# Fitting a nanobody to the surface of FdhD

How does a binder cover a surface where oily side chains lie among acidic groups and strand backbone? Burying nonpolar surface is usually favorable, but every polar group that loses its water needs another partner. This is the problem posed by FdhD, a formate dehydrogenase family accessory protein from Burkholderiales.

Target sequence: MRATGGIHAAAWCDRDGAVLEVSEDVGRHNALDKLIGRLARRRADLRAGFVFLSSRASYELVRKAARVGIPMIATISAPTSLAIDVAREARVRLLGFCRNDGFVEYVSPDALPLPEPTRAQPHALTAR

Starting nanobody (VHH): EVQLVESGGGLVQAGGSLRLSCVASGITIGSRIMAWYRQPPGNERDWVATIIQDVLFYADSVKGRFTVSRDNAKNTLYLQMNSLEPEDTATYYCWDVGKDIWGQGTLVTVSS

Co-folded model of the target and the binder:
């Protein structure tokens, strides 16, 4: 089926990038909601894979994924700067797969050192 | 070892058609997120299309002219290019998105 500007997809992929299931909708939020619902119903281990989005990763999409514990999101397009900020704060790995020469890692949650046992100040890194 | 091998490039006049192939080994292409990119001479690679199972996404510059398909029995990804324009001149690559593996590319030259 050819995408003609009205269809969005959210895919659940394993760690090797094999597609395990796909949800489609004319609304990008609805596509992700359908996928999340399916994963929740079967109690999928969300650490065993990642979500691929066919749309730009907005802050709303990232927040929604983070709320349910999805640790990694990949997209075709570059995310918005606000989406990057939200992903960093929520410690969600954020990748763009359709840039010039492959993928770009916009957020890597393991890049931050742990200076104190109780340190939880991601806003200081996202104030930009 | 995963390998992607593109073929089918060549010289074609504007308005013409070509079909590119990407033969995969070491993966089952039907279970992958696969993409086509192109690199015009002297420029960076541009996204052309992505296929996720049966869902297809195209760059605006190629919509309506290019079609992606798979042949799972041959483990091959195709790019059918119609109504070619000189601006389509580029080396075309297939890409396994999840493994970040590229083929070596196939050159398409569209003359006016």
């Amino acid at each position: 089926m050819r995408a003609t500007g009205g269809i969005h997809a959210a895919a659940w992929c394993d760690r090797d990038g094999a597609v395990l299931e796909v949800s489609e909708d004319v609304g990008r939020h609805n596509a992700l909601d359908k996928l999340i619902g399916r994963l929740a119903r079967r109690r999928a281990d969300l650490r065993a894979g990642f979500v691929f989005l066919s749309s730009r990763a907005s802050y709303e999409l990232v927040r929604k994924a983070a709320r349910v514990g999805i640790p990694m999101i990949a997209t075709i397009s570059a995310p918005t700067s606000l989406a990057i900020d939200v992903a960093r704060e929520a410690r969600v790995r954020l990748l763009g797969f359709c840039r010039n020469d492959g993928f770009v890692e916009y957020v890597s949650p393991d890049a931050l050192p742990l200076p104190e046992p109780t340190r939880a100040q991601p806003h200081a890194l996202t104030a930009r | 070892e995963v390998q992607l091998v593109e073929s089918g490039g060549g010289l074609v006049q504007a308005g013409g058609s070509l079909r590119l192939s990407c033969v995969a080994s070491g993966i089952t292409i039907g279970s992958r997120i696969m993409a086509w990119y192109r690199q015009p001479p002297g420029n960076e690679r541009d996204w052309v299309a992505t296929i996720i199972q049966d869902v297809l996404f195209y760059a605006d510059s190629v919509k309506g002219r290019f079609t992606v398909s798979r042949d799972n029995a041959k483990n091959t990804l195709y790019l059918q290019m119609n109504s070619l324009e000189p601006e389509d001149t580029a080396t075309y690559y297939c890409w396994d998105v999840g493994k970040d593996i590229w083929g070596q590319g196939t050159l398409v030259t569209v003359s006016s």

All structures and binding outcomes here are computed, not measured. Residues are numbered sequentially along each chain rather than by an antibody scheme, and every substitution is in the binder.

## K99R

Problem: Is K99R predicted to give the target a stronger partner than the starting design?

Solution: No, an equivalent one. In CDR3, lysine only grazes target D16, whereas arginine forms a salt bridge with it. The cost of taking water from both charges may offset the attraction. K99 stays.

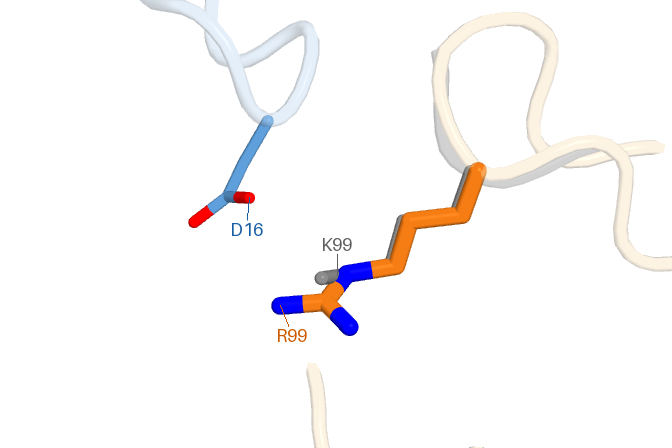
K99R is shown with the old side chain in gray, overlaid on the new pose, the new side chain in orange and target D16 in blue. Only one of the repeated predictions is pictured each time, with dashes for its possible hydrogen bonds; the discussion ignores those that don't recur across predictions.

## I33F/T50Y

Problem: Tighter or looser binding after I33F/T50Y?

Solution: Looser, by prediction. I33 in CDR1 rests against target V19 and F52, while T50 in CDR2 hardly reaches target I76. The variant cannot be placed reliably, so crowding by two new rings is only a guess. We keep neither.

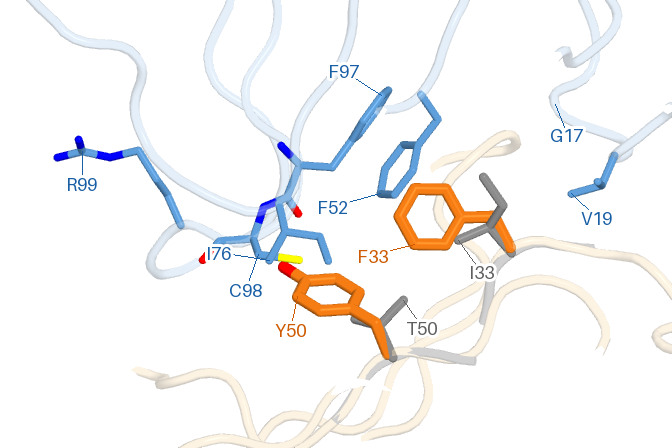
I33F/T50Y is overlaid on the earlier pose, near target V19, F52 and I76.

## I33V/I52V

Problem: True or false: I33V/I52V would cost the binder some of its binding.

Solution: True, predicted binding falls. I33 and the CDR2 residue I52 both contact target V19 and F52. Removing a carbon from each may underfill that nonpolar patch, though the variant has no dependable structure to show it. The pair is dropped.

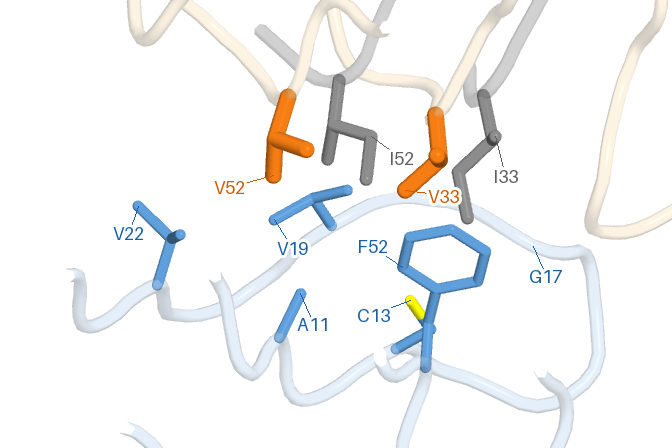
I33V/I52V is shown with target V19, V22 and F52.

## I52Y

Problem: With I52Y, is binding tightened or loosened?

Solution: Loosened, by the look of the prediction. Tyrosine may be too bulky for the space isoleucine occupies against target V19 and F52, but its own contacts are uncertain. I52 stays.

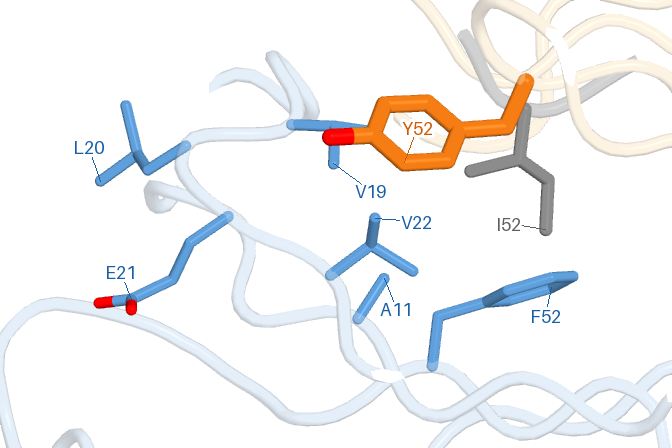
I52Y is shown with target A11, V19, V22 and F52.

## F57Y

Problem: Should we expect F57Y to make a stronger partner?

Solution: No, a comparable one is predicted. F57 in CDR2 lies against target A3, S54 and I76. The added hydroxyl seems tolerated, although no reliable model says where it goes. F57 stays.

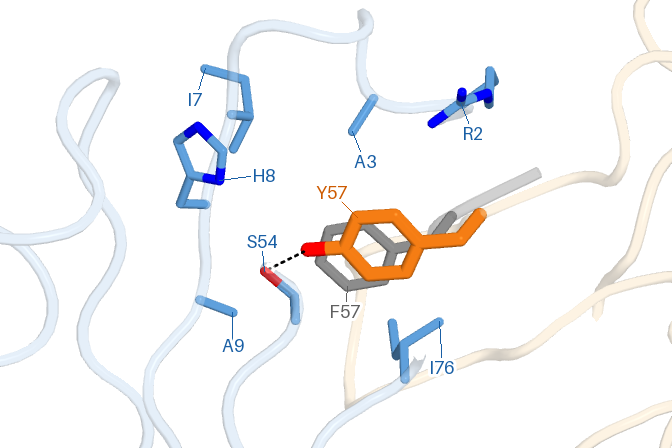
F57Y is shown with target A3, S54 and I76.

## I52V/V97Y

Problem: Is the grip tighter or looser after I52V/V97Y?

Solution: Looser, as computed. I52 meets target V19 and F52, and V97 in CDR3 meets target F97. One side chain shrinks while the other grows, and with the new arrangement unresolved, this variant alone cannot assign the blame. Both are discarded.

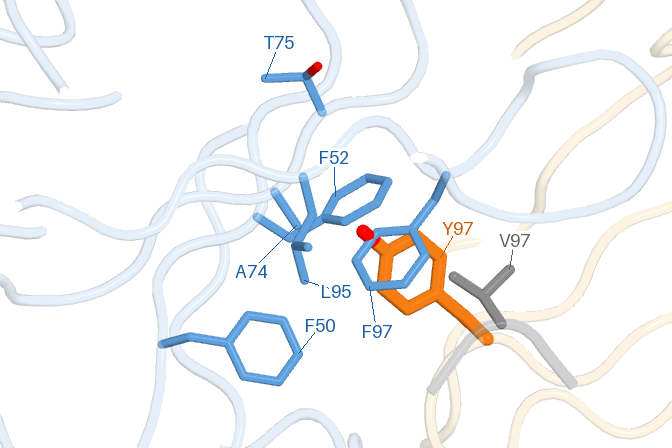
V97Y is overlaid on the earlier pose, near target F50, F52 and F97.

## I52Q/L56F

Problem: True or false: I52Q/L56F gives up some binding.

Solution: True, a loss is predicted. Glutamine puts a polar amide where I52 touches nonpolar target V19 and F52. L56 in CDR2 contacts target M1 and shares a backbone hydrogen bond with target A3. Either substitution could be responsible, since the new contacts are unknown, and neither is kept.

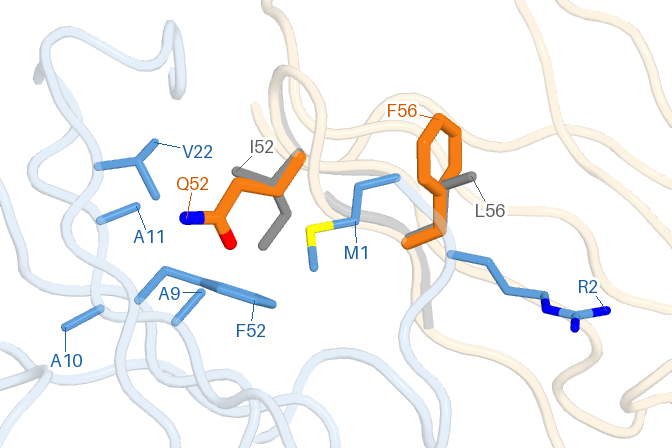
I52Q/L56F is overlaid on the earlier pose, near target M1, V22 and F52.

## I52V

Problem: Does I52V alone tighten or loosen binding?

Solution: Seemingly neither, in the model. Valine preserves the contacts with target V19 and F52. This suggests that the earlier losses involving I52V come from I33V and V97Y, alone or in combination with it. With no gain, I52 stays.

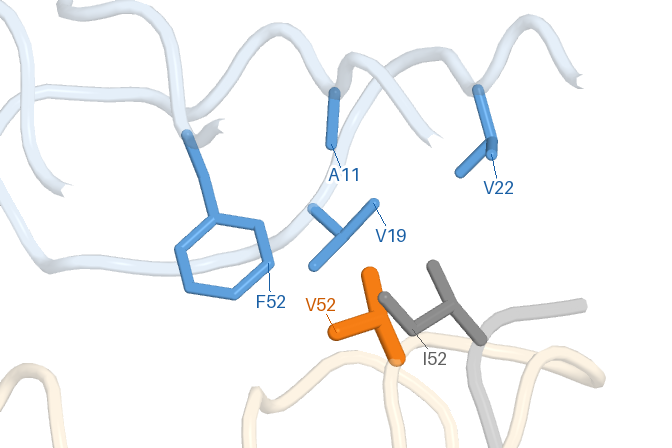
I52V is shown with target A11, V19, V22 and F52.

## S31Y/V97Y

Problem: Does S31Y/V97Y offer the target a stronger partner?

Solution: No, a weaker one is predicted. S31 in CDR1 shares a backbone hydrogen bond with target V19, and V97 touches target F97. The variant's placement is uncertain, but both variants carrying V97Y lose, so tyrosine may be too large there. The starting design stands.

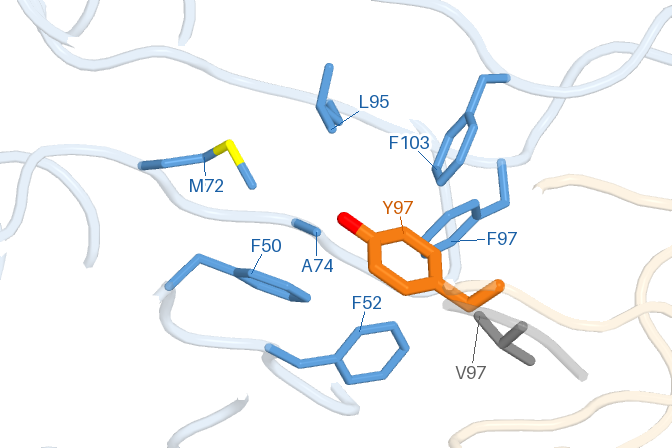
V97Y is shown with target F50, F52, L95 and F97.

## V97I/G98I

Problem: Tighter or looser after V97I/G98I?

Solution: Far tighter, by prediction. G98 in CDR3 only brushes target D16 and G17, whereas I98 nestles against target G17, F50, F52 and F97. I97 keeps valine's contact with target F97, while binder framework residue W47 loses target I76.

Glycine has no side chain to cover those three phenylalanines, so burying them under isoleucine is a plausible source of the gain, although the substitutions are not tested separately. This becomes the best design so far.

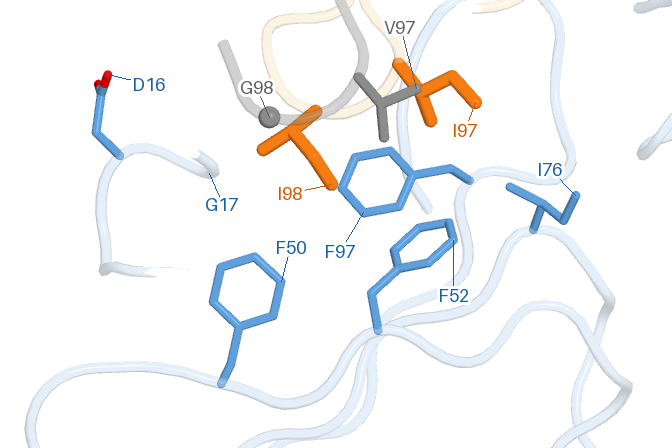
V97I/G98I is shown with target G17, F50, F52 and F97.

## I33L/D54L

Problem: True or false: I33L/D54L would sacrifice binding.

Solution: True, and the predicted loss is large. L33 retains target V19 and F52 and adds target C13. In CDR2, D54 skims target M1, and L54 skims target M1 and R2. These contacts do not explain the drop. Neither substitution is kept.

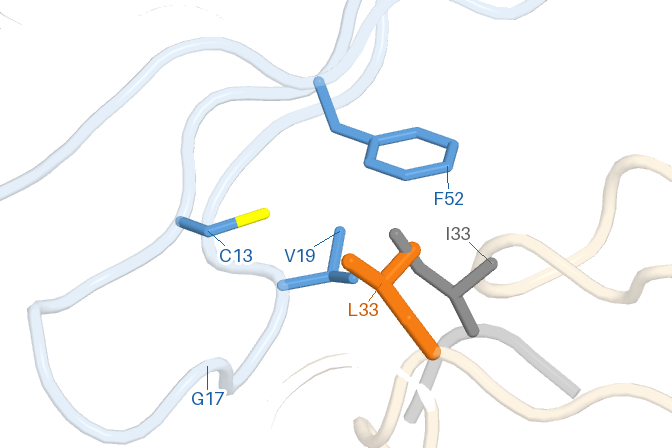
I33L is shown with target C13, G17, V19 and F52.

## Q53F/V55H

Problem: With Q53F/V55H, is binding tightened or loosened?

Solution: Greatly loosened, as modelled. In CDR2, F53 adds target L20 and E21 to glutamine's contacts with target V19 and V22. H55 keeps valine's contacts with target V22 and E24 and gains a hydrogen bond to the latter. Perhaps shielding acidic groups from water costs more than the new contacts repay. The pair is dropped.

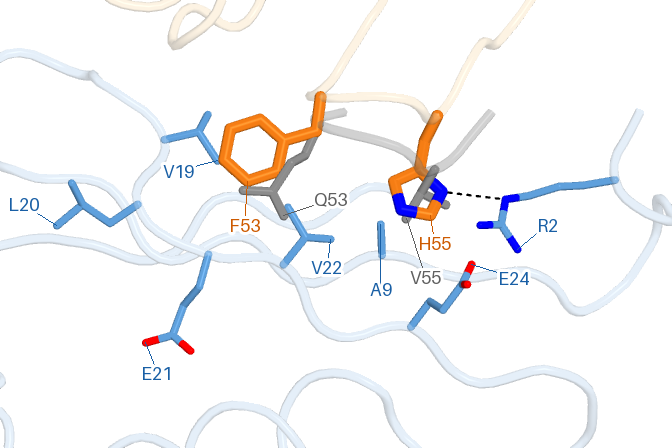
Q53F/V55H is shown with target V19, L20, E21, V22 and E24.

## D54E/I97L

Problem: Is D54E/I97L a stronger partner than the best design so far?

Solution: No, it is predicted to be equivalent. E54 loses aspartate's faint contact with target M1, while L97 reaches target F52 as well as target F97. Binder position 97 apparently accepts more than one aliphatic shape. We retain D54 and I97.

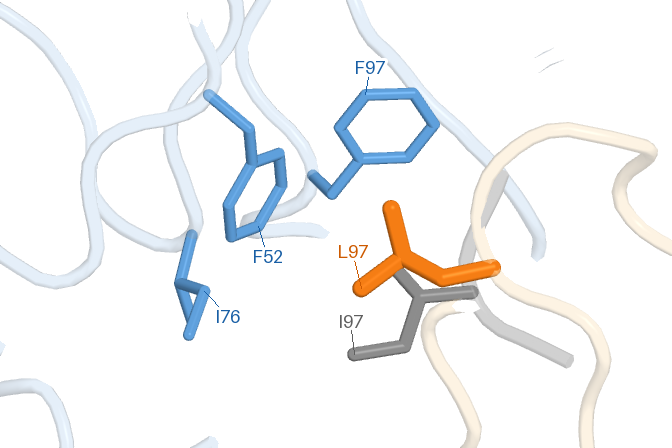
I97L is shown with target F52, I76 and F97.

## S31N/D100N

Problem: Tighter or looser binding after S31N/D100N?

Solution: Tighter, the prediction says. N31 preserves the backbone hydrogen bond with target V19 and adds contact with target A18. In CDR3, binder D100 scarcely meets target D101 and G102, whereas asparagine hydrogen-bonds to the backbone of the first and rests on the second.

An amide can donate a hydrogen bond and avoids repelling a nearby acid, which may help, but either substitution could contribute. Both are carried forward.

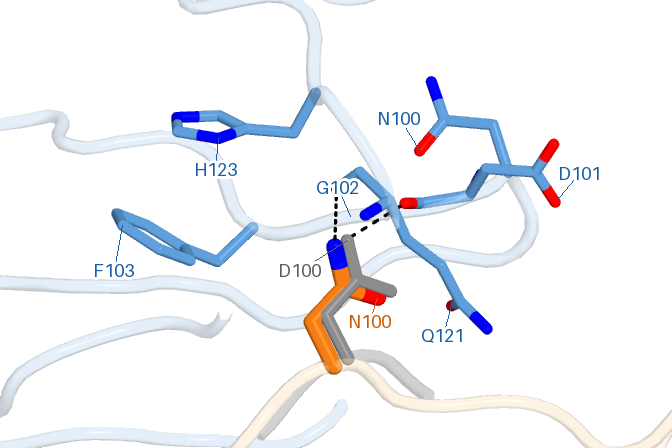
Binder D100N is shown with target N100, D101 and G102.

## F57L

Problem: True or false: F57L would cost some binding.

Solution: False; predicted binding improves. In the best design so far, F57 contacts target I7, H8, A9 and S54. Leucine keeps only target I7, and binder N100 stops resting on target G102. Fewer contacts do not explain a gain, though a smaller side chain might let the interface settle more comfortably. We adopt F57L.

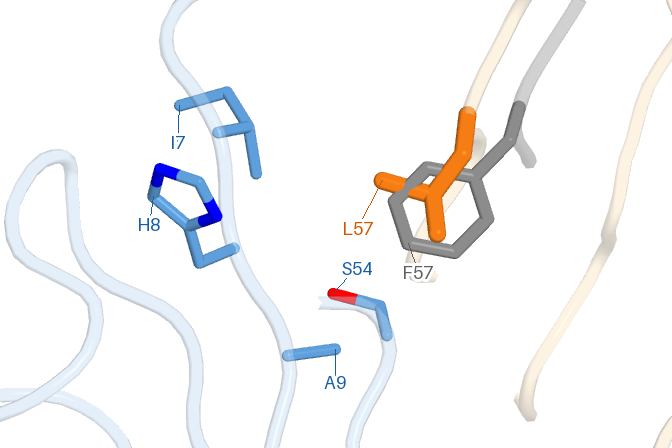
F57L is shown with target I7, H8, A9 and S54.

## Q53G/D54W

Problem: Does Q53G/D54W tighten or loosen the interface?

Solution: Apparently neither, as computed. Glycine nearly abandons glutamine's contacts with target V19 and V22, while tryptophan, replacing an unengaged aspartate, reaches target V22. Binder V55 gains target A9, and binder W102 gains target N100. Meanwhile, binder R32 loses target G17, and binder I52 loses target V19 and V22. Gains and losses may cancel, and the pair is not adopted.

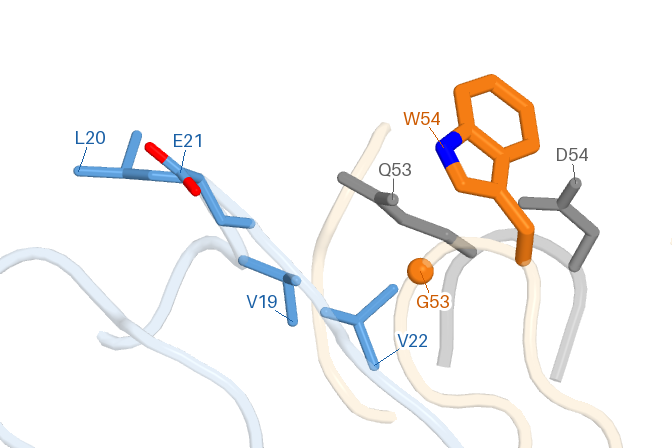
Q53G/D54W is shown with target V19, L20, E21 and V22.

## R32I/L57I

Problem: Would R32I/L57I give the target a stronger partner?

Solution: No, a weaker one is expected. R32 in CDR1 holds target D16 through a salt bridge and a hydrogen bond to its backbone, and lies against target G17. I32 merely grazes target G17 and V19. I57 trades leucine's packing against target I7 for glancing contact with target I7 and S54.

Binder N31 also loses target A18, and binder K99 loses the salt bridge it now makes with target D16. Stripping that acid of its partners is a likely cause, though L57I may share the blame. Both are rejected.

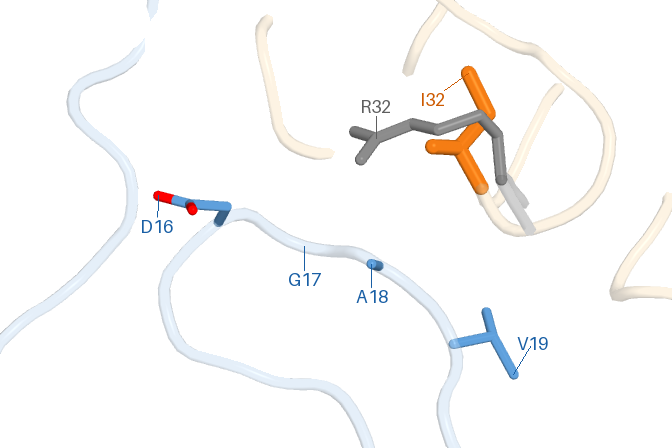
R32I is shown with target D16, G17, A18 and V19.

## Q53G/I101N

Problem: Tighter or looser after Q53G/I101N?

Solution: Neither, really, by prediction. Glycine again gives up most contact with target V19 and V22, suggesting that Q53 contributes little. Neither isoleucine nor asparagine at CDR3 position 101 steadily touches the target, while binder K99 gains packing against target D16. The pair is not kept.

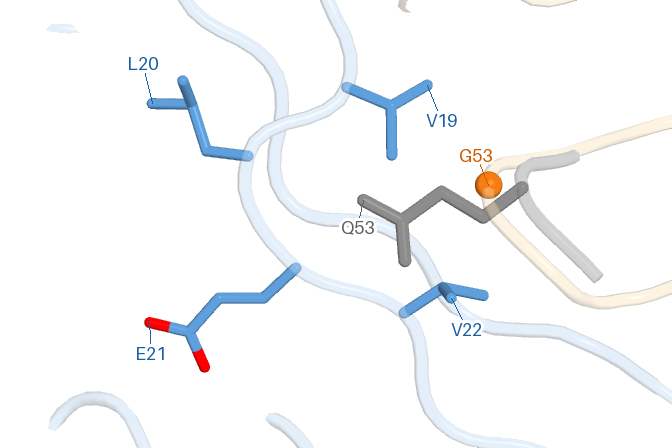
Q53G is shown with target V19, L20, E21 and V22.

## What this target wants from a binder

The best design overall carries S31N/F57L/V97I/G98I/D100N. It is predicted to bind far better than the start, with moderate confidence in the modelled interface.

Final sequence: EVQLVESGGGLVQAGGSLRLSCVASGITIGNRIMAWYRQPPGNERDWVATIIQDVLLYADSVKGRFTVSRDNAKNTLYLQMNSLEPEDTATYYCWDIIKNIWGQGTLVTVSS

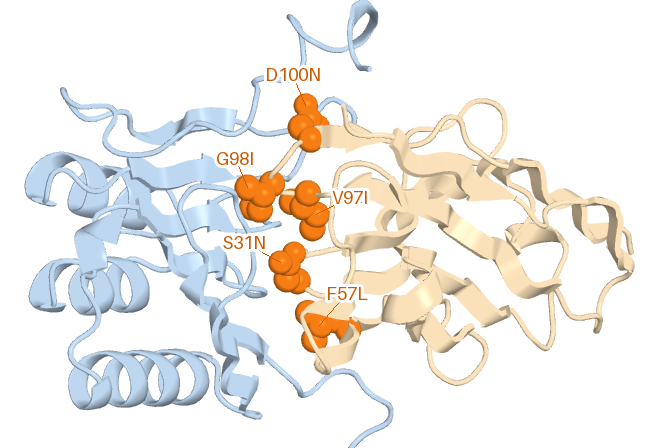
The final complex shows the target in pale blue and the binder in pale orange, with substituted side chains as orange spheres.

The predictions favor nonpolar cover for target F50, F52 and F97, supplied by binder W95 and branched aliphatic residues at 97 and 98. Alongside them, binder I33 and I52 cover target V19 and F52. Valine is tolerated at binder position 52, but every variant altering I33 fares worse, always with a second substitution present. At binder position 57, leucine against target I7 is preferred to phenylalanine.

Around this core, the predictions favor polar partners: binder R32 and K99 for target D16, and asparagines at binder positions 31 and 100. In the final model, N31 pairs backbone to backbone with target V19, and binder N100 bonds to the backbone of target T118.

They disfavor tyrosine at binder position 52 and, on the evidence of paired substitutions, tyrosine at 97, removal of R32, I33L/D54L and Q53F/V55H. Those last two pairs add contacts yet lose heavily, so touching more of this target is no guarantee of better predicted binding.